# An antibody interface on a DUF2218 domain

The starting design was an antibody Fv set against a DUF2218 domain-containing protein from Actinomycetes. Nothing described here was made or assayed, so every structure and binding effect is a prediction.

Target sequence: MTVLTSRADVPTEAPARYAKQLLSHLGRRTTWTTDGDTSSAEIAGGTGRVAVGDGVLTLVAEASDAETLGRVQHVLGSHLERFGQRSELTVTWTGDVAPGPTPPARGEHRRPAEHG

Starting design: VH: EVQLQESGPSLVKPSQTLSLTCSVTGDSLTRYLWSWIRKFPGNKLEYMGYIFDPDRANYHPSLKSRISITRDTSKNQYYLQLNSVTTEDTATYYCASAGQKVWGAGTTVTVSS VL: DIVLTQSPATLSVTPGDSVSLSCRASQSVNKNLHWYQQKSHESPRLLIKYASTLMSGIPSRFSGSGSGTDFTLSINSVETEDFGMYFCQQKYSDPLTFGGGTKLEIK

Here is the predicted structure of the unmutated complex.
């Protein structure tokens, strides 16, 4: 079975604040397991990971197929961008272990309700 | 080991542009964020802003109309420009790595006629 | 803007004394409060991140505590190398802000 993986390193001077917001908000629908500075949970049928670094918040999305990977990316990315809107946080995903299929269509679009 | 070093003029006249360079060794400017911080006479510190990939910057609101932080990744240097300076911009200017783990030695800039 | 108030402004002690430095935030920063030391003619050095996490290479006589609005940096048995300025910084809300500092000086 192939596991697709995508990563986003989000520069921010407040990584712990945004991690706490993300875990708290999404924790209403899933259980986070935290080991040190890294937290993991089932997200949208795949796995999401959130890691607090120095001046950076790292998001990892993992899934068995591209459609599920796109949903994990969207859930993690869109919520973080909303929480960091004042600081103009932008989540950019890279596939450091998923060079294969064309990126999921959902990962290419902004949410319809938010422009600019 | 990451090292940062500021360079630039020590004296700038009022209304001119202050321009400083931070030279970085031991890490790439494309990783994470890189900041400018200044310390005024009287020991007040101010976080001025930072730059991150791909050439995006975030600035302290009070400076936003006259500050610019840029970089040259081929030289592994990033820059501070502060326009229309007054004597109140007299300070020691530091560059710093992500999380302020590593600071440059600082450079003192006096704004005076 | 979140204002950080440090007290006392100056603390005069003899080496061997134990001291506590206060930082009070104008609103909660949870644990997003960090401590720096700056000795004369040097740049700041990060001592403690997230209220209580001691940075690598910092002597164990330094410790930090607090959450929300009230934070303390403690130095157990001050050494001569500890004299200088101490600053707190919040990384909870933009703009990031520093306290006004506490000067630790020899009595």
């Amino acid at each position: 079975m192939t596991v697709l993986t995508s990563r986003a390193d989000v520069p921010t001077e407040a990584p712990a604040r945004y991690a706490k917001q993300l875990l708290s908000h999404l924790g209403r629908r899933t259980t986070w397991t935290t080991d040190g500075d890294t937290s993991s949970a089932e997200i949208a049928g795949g796995t999401g990971r959130v890691a607090v670094g120095d001046g950076v918040l790292t998001l990892v999305a993992e899934a068995s197929d591209a459609e599920t990977l796109g949903r994990v990316q969207h859930v993690l990315g869109s919520h973080l961008e909303r929480f960091g809107q004042r600081s103009e946080l932008t989540v950019t995903w890279t596939g450091d272990v998923a060079p294969g299929p064309t990126p999921p269509a959902r990962g290419e679009h902004r949410r319809p309700a938010e422009h600019g | 080991e990451v090292q940062l070093q500021e360079s630039g003029p020590s004296l700038v006249k009022p209304s001119q542009t202050l321009s400083l360079t931070c030279s970085v060794t031991g890490d790439s400017l494309t990783r994470y964020l890189w900041s400018w911080i200044r310390k005024f006479p009287g020991n007040k510190l101010e976080y001025m802003g930072y730059i991150f990939d791909p050439d995006r910057a975030n600035y302290h609101p009070s400076l936003k109309s006259r500050i610019s932080i840029t970089r040259d990744t081929s030289k592994n240097q990033y820059y501070l420009q502060l326009n229309s300076v007054t004597t109140e911009d007299t300070a020691t200017y530091y560059c710093a790595s992500a999380g302020q783990k590593v600071w440059g030695a600082g450079t003192t800039v006096t704004v005076s006629s | 803007d979140i204002v950080l108030t440090q007290s006392p402004a100056t603390l005069s002690v003899t080496p061997g004394d134990s001291v506590s430095l206060s930082c009070r935030a104008s609103q909660s920063v949870n644990k997003n409060l960090h401590w720096y030391q700056q000795k004369s003619h040097e740049s700041p050095r990060l001592l403690i991140k997230y209220a209580s996490t001691l940075m690598s290479g910092i002597p164990s006589r330094f410790s930090g505590s607090g959450s929300g609005t009230d934070f303390t940096l403690s130095i157990n048995s001050v050494e001569t190398e500890d004299f200088g300025m101490y600053f707190c910084q919040q990384k909870y809300s933009d703009p990031l802000t520093f306290g006004g500092g506490t000067k630790l000086e020899i009595k």

Numbering runs sequentially along each chain, without an antibody numbering scheme. Target E13 lay on a loop between the antibody's chains, surrounded by heavy L33, Y47, Y50 and Q100 and light K91 and L96. Heavy K101 and light K49 formed salt bridges with target D54, while light Y50 and Y92 rested on a helix at target A16 and R17. Each design was built on the best one so far, called the baseline, and compared with it.

## The E13 pocket and its rim

The first design combined heavy R56->Q + light L96->D. The arginine had hydrogen-bonded to target T90, and the leucine had packed against target E13. This pair underperformed badly in silico. No reliable pose emerged, possibly because an aspartate beside E13 would repel it.

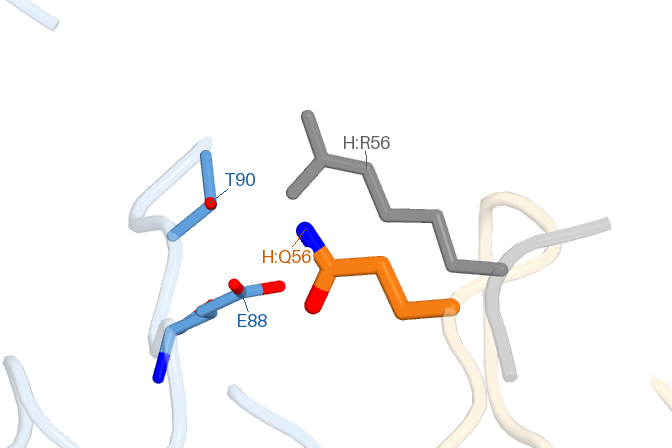
Heavy R56->Q overlaid on the baseline pose near target E88 and T90, with the old side chain gray, the new one orange and target residues blue. Throughout, dashed lines are the polar contacts of just the one model drawn; the description keeps to bonds found in a majority of the models.

In heavy N58->R + light K91->R, the asparagine had only grazed target S87, while the lysine had formed a salt bridge with target E13. The design outperformed the start in silico and became the baseline. Heavy R58 made a salt bridge with target E88, and light R91 kept its bridge while also packing on E13 and hydrogen-bonding to its backbone. Heavy Y32 gained target D9, and the heavy G99 backbone bonded to E13, though heavy K101 lost its packing on target D54. Arginine's reach and broad charged group plausibly suited both acidic sites.

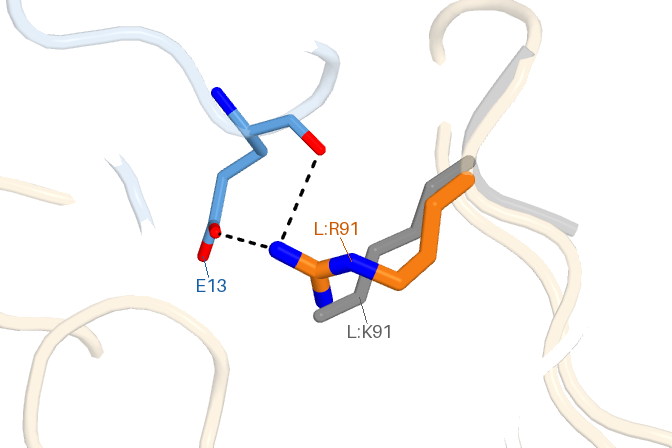
Light K91->R beside target E13.

Next came heavy Y32->L + S35->N + R58->L + G99->Q. Y32 had covered target D9 and V56, R58 had paired with target E88, and S35 and G99 had bordered target E13, the glycine through a backbone hydrogen bond. In silico, the result underperformed by a wide margin. It had no dependable pose; crowding near E13 and loss of the E88 bridge were both possible causes.

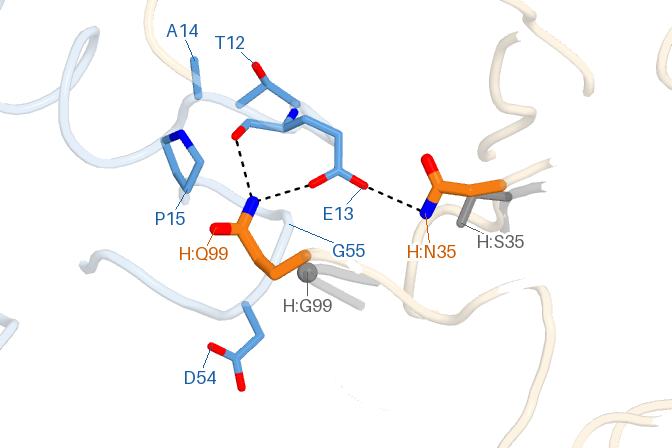
Heavy G99->Q and S35->N around target E13, D54 and G55.

Light D94->T + L96->R replaced a hydrogen-bond partner of target S87 and the leucine against target E13. This design also underperformed severely in silico. Its placement was uncertain, but a further arginine beside light R91 may have overfilled the pocket despite complementing E13's charge.

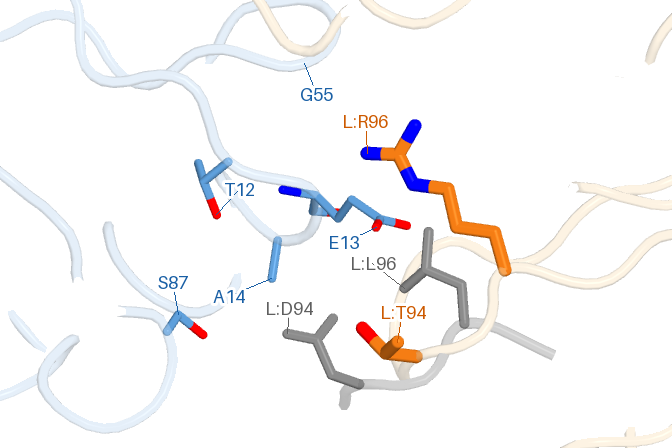
Light L96->R and D94->T near target E13 and S87.

Heavy F52->W + R56->T + A98->K + light L96->I altered residues that had, respectively, packed on target P11, bonded to target T90, brushed target D54 and G55, and packed on target E13. The combination greatly underperformed in silico. With no trustworthy pose, the loss could not be traced to any one swap.

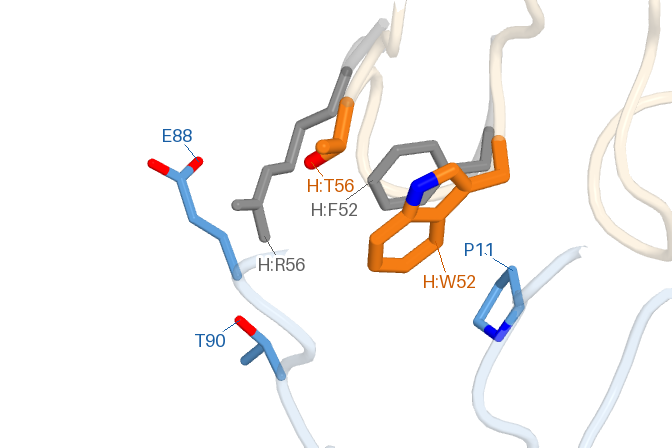
Heavy F52->W and R56->T overlaid on the baseline pose near target P11, E88 and T90.

Light Y92->W + L96->F enlarged the residues lying against target R17 and E13. Marked underperformance followed in silico. Yet both kept their contacts, including the backbone hydrogen bond to R17, and heavy K101 and light K49 gained packing on target D54. The contacts did not explain the loss.

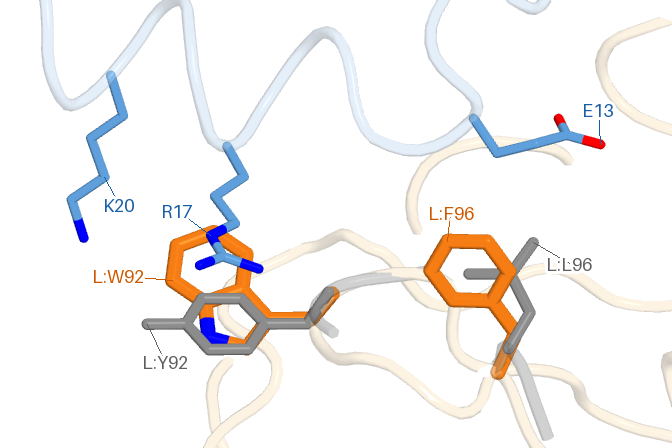
Light Y92->W and L96->F with target E13, R17 and K20.

## The helix and the heavy-chain face

Heavy F52->Y + light N30->D changed a ring on target P11 and an amide that had scarcely reached target K20. The pair outperformed the baseline in silico, and both swaps were carried forward. Y52 still covered P11, while D30 packed against K20 and formed a salt bridge with it. That charge pair was the likelier reason, although the hydroxyl's share was not isolated.

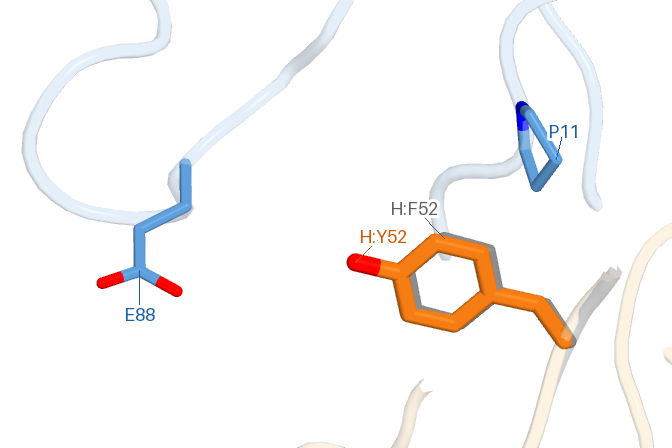
Heavy F52->Y near target P11 and E88, with the old binder overlaid on the new pose.

In heavy L33->E + light D94->T, the leucine had nestled against target P11, T12, E13 and G55, and the aspartate had bonded to target S87. This design underperformed heavily in silico. The antibody took a different pose, with E33 against target P15, bonded to the G55 backbone and close to the like charge of target D54. T94 had no lasting contact. An acid probably fitted poorly where leucine had packed between acidic loops.

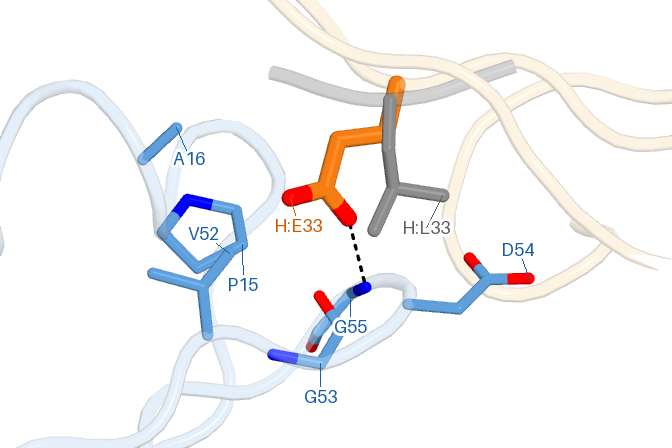
Heavy L33->E near target P15, D54 and G55, with the old binder overlaid on the new pose.

Heavy Y32->D + L33->Q + Y52->V + R58->S changed much of the heavy-chain face. The first three residues had covered target D9, V56, P11 through E13, and G55; R58 had engaged target R86, S87 and E88. In silico the design underperformed drastically. No convincing pose was found, consistent with losing hydrophobic packing and a salt bridge together.

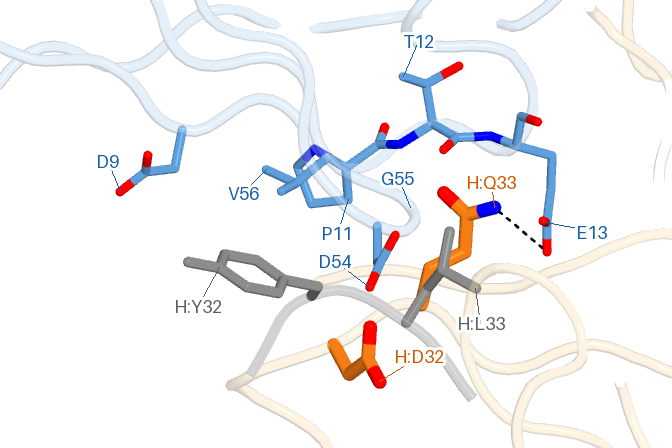
Heavy L33->Q and Y32->D beside target D9, P11, E13 and V56.

Heavy Y32->F + light D30->T + Y50->L + R91->F replaced the partners of target D9 and V56, K20, A16 and E13, in that order. It underperformed the baseline by far in silico. The pose was unresolved, perhaps because neither threonine nor phenylalanine could maintain the salt bridges to K20 and E13.

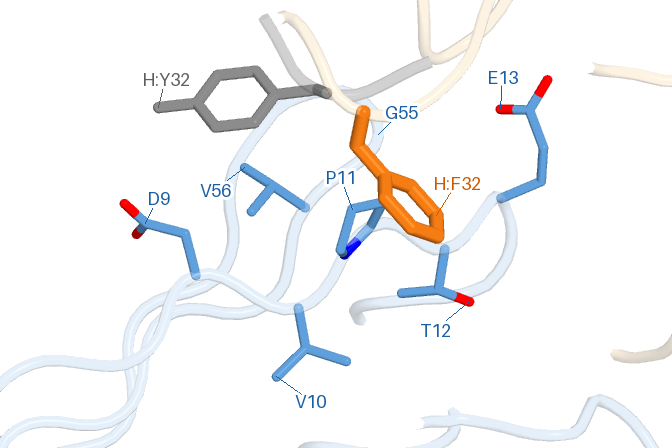
Heavy Y32->F overlaid on the baseline pose near target D9, P11 and V56.

Heavy R58->E + Y59->F reversed the charge paired with target E88 and altered a tyrosine with no persistent target contact. The design underperformed in silico. E58 now placed a negative charge near E88, while F59 stayed out of contact, so attraction turning into repulsion was the probable cause.

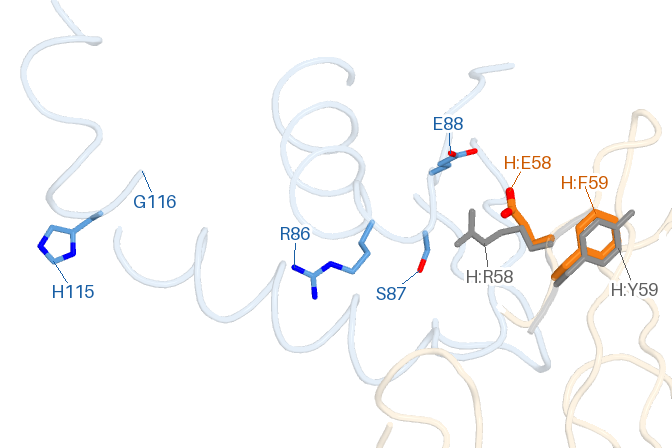
Heavy R58->E and Y59->F near target R86, S87 and E88.

With heavy Y32->M + light D30->H, the swaps fell on the ring over target D9 and V56 and the acid paired with target K20. These underperformed in silico as well. M32 only skimmed target D54 and V56, and H30 offered K20 a hydrogen bond in place of a salt bridge. Either change could have cost predicted affinity.

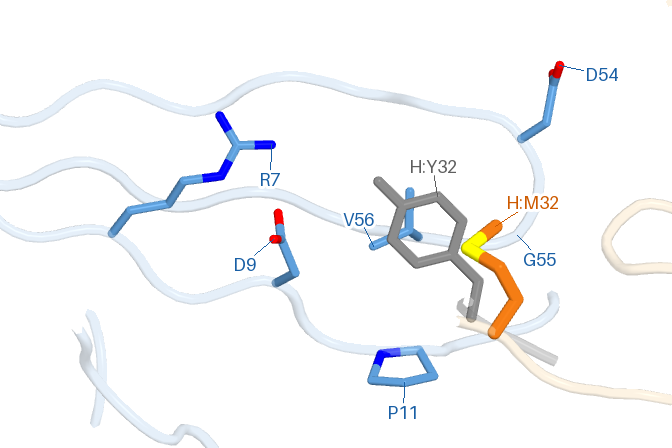
Heavy Y32->M near target D9, D54 and V56.

Heavy Y32->W + light Y92->V enlarged that same ring and shrank the residue against target R17. In silico, this pairing underperformed the baseline. W32 retained target V56 but lost D9, whereas V92 preserved both the packing and the backbone bond to R17. The missing D9 contact was a plausible explanation.

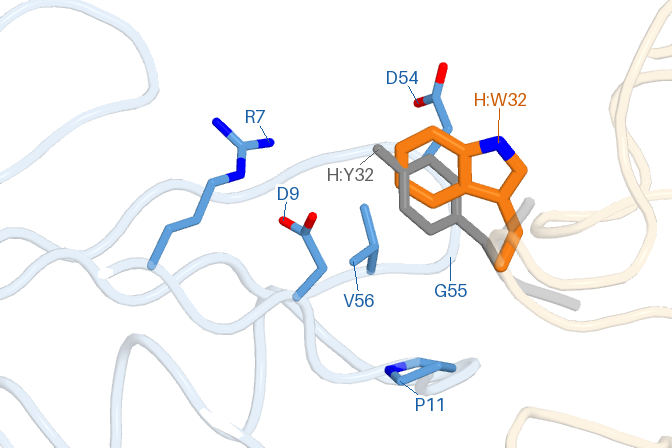
Heavy Y32->W near target D9, P11 and V56.

## The light-chain loops and the base of heavy CDR3

Light D30->N + K49->S + Y50->K + Y92->N removed salt-bridge partners of target K20 and D54 and rings against target A16 and R17. The set underperformed sharply in silico. K50 found a salt bridge with target D37, but S49 lost contact, N30 and N92 made only glancing contacts, and light R91 lost its bridge and backbone bond to target E13. The new charge pair apparently could not repay those losses.

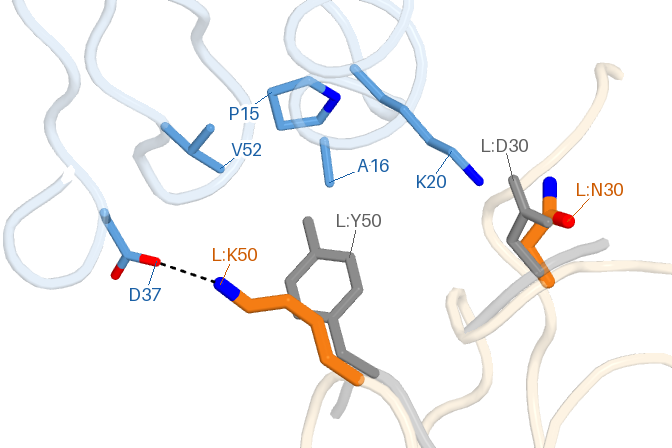
Light Y50->K and D30->N with target A16, K20 and D37.

In heavy D53->G + A98->P + light N32->F + Y92->D, heavy D53 had lacked a stable contact and A98 had brushed target D54 and G55. Light N32 had grazed target A16 and R17, while Y92 had packed and backbone-bonded to R17. This design outperformed the baseline in silico and replaced it. F32 spread across target A16, R17 and K20, while the other positions kept their contact patterns. A ring covering the helix's nonpolar carbons was the most visible gain, and D92 may have complemented R17's charge, but no swap was tested alone.

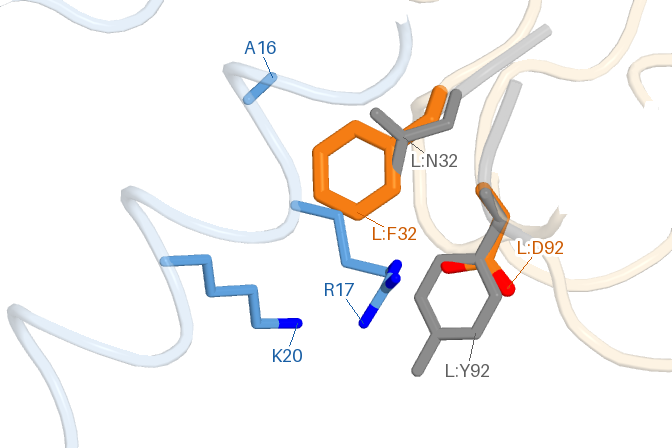
Light N32->F and Y92->D against target A16, R17 and K20.

Heavy Y52->F + light Y50->M changed the tyrosines on target P11 and A16. The outcome in silico was steep underperformance. Both contacts survived, leaving the cause unclear. Since phenylalanine had served at heavy 52 in earlier baselines, suspicion leaned toward the loss of the light Y50 ring.

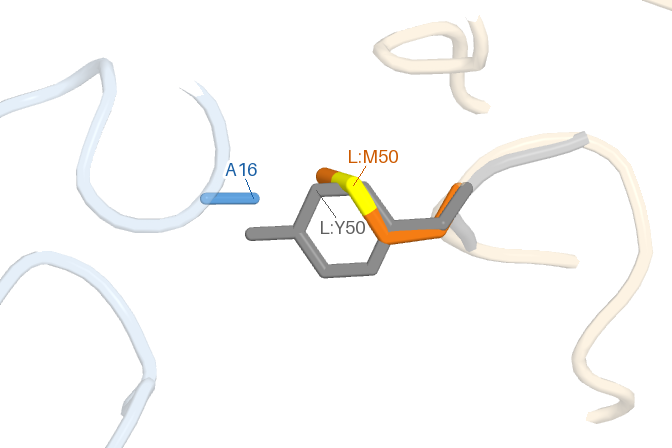
Light Y50->M beside target A16, with the old binder overlaid on the new pose.

Heavy L29->I + light L96->V altered a leucine without regular target contact and the one against target E13. The design roughly matched the baseline in silico and was not carried forward. I29 stayed off the target and V96 still packed on E13, suggesting that a smaller aliphatic residue could serve there.

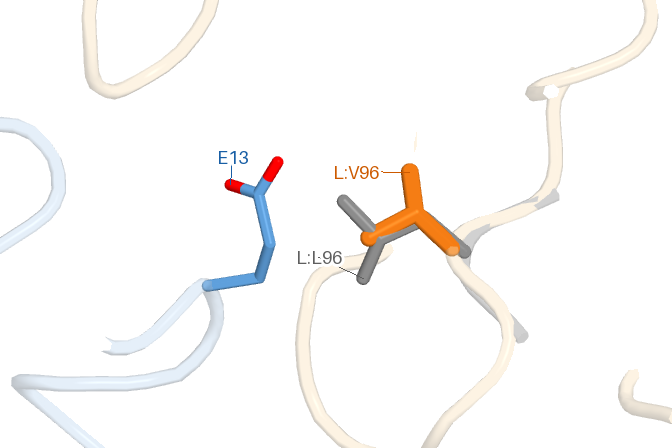
Light L96->V beside target E13, with the old binder overlaid on the new pose.

Heavy Y50->F + Y52->I + P98->G + G99->E changed rings on target E13 and P11 and residues that had lightly touched target D54 and G55, with G99 also near E13. The design underperformed substantially in silico. The pose shifted: E99 met target P15 and the D54 backbone, and light K49 paired with target D37. Heavy Y32 lost D9, heavy L33 lost P11, heavy Y47 lost its hydrogen bond to E13, and light D94 came close to E13's like charge. Inserting a glutamate between acidic loops may have displaced the antibody.

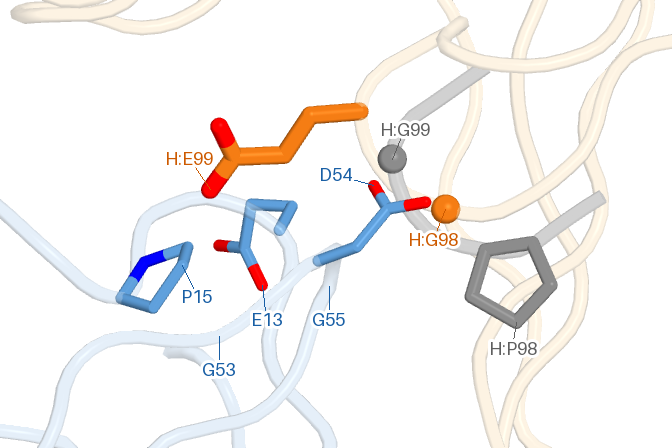
Heavy G99->E and P98->G near target E13, P15 and D54.

## What the target wants from a binder

The best design carried heavy F52->Y + D53->G + N58->R + A98->P + light N30->D + N32->F + K91->R + Y92->D. It far outperformed the start in silico and had a confidently predicted interface.

Final design: VH: EVQLQESGPSLVKPSQTLSLTCSVTGDSLTRYLWSWIRKFPGNKLEYMGYIYGPDRARYHPSLKSRISITRDTSKNQYYLQLNSVTTEDTATYYCASPGQKVWGAGTTVTVSS VL: DIVLTQSPATLSVTPGDSVSLSCRASQSVDKFLHWYQQKSHESPRLLIKYASTLMSGIPSRFSGSGSGTDFTLSINSVETEDFGMYFCQQRDSDPLTFGGGTKLEIK

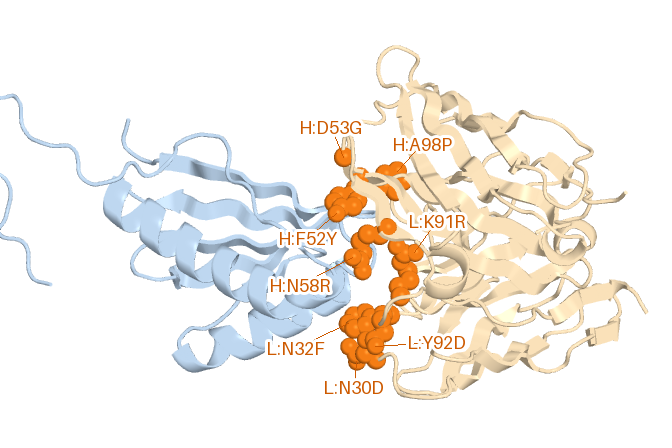
The final complex, with the target pale blue, the binder pale orange and side chains differing from the start as orange spheres.

The predictions favored enclosing target E13 with an arginine at light 91, hydrogen-bond partners at heavy Y47 and Q100, and packing from heavy L33, heavy Y50 and a leucine or valine at light 96. Around that center they favored complementary charges: heavy R58 for target E88, heavy K101 and light K49 for target D54, and light D30 for target K20. Light D94 supplied a hydrogen bond to target S87.

Aromatic rings were favored on the flanks, with heavy Y32 over target D9 and V56, heavy Y52 on target P11, and light F32 and Y50 against the helix. Light 92 held target R17 partly through its backbone and kept that bond with several different side chains.

The predictions disfavored designs with acids at heavy 33, 58 or 99, a charged or bulky residue at light 96, or a replacement for heavy Y32 or light Y50. Because swaps always came in groups, these preferences remain inferences about the individual positions.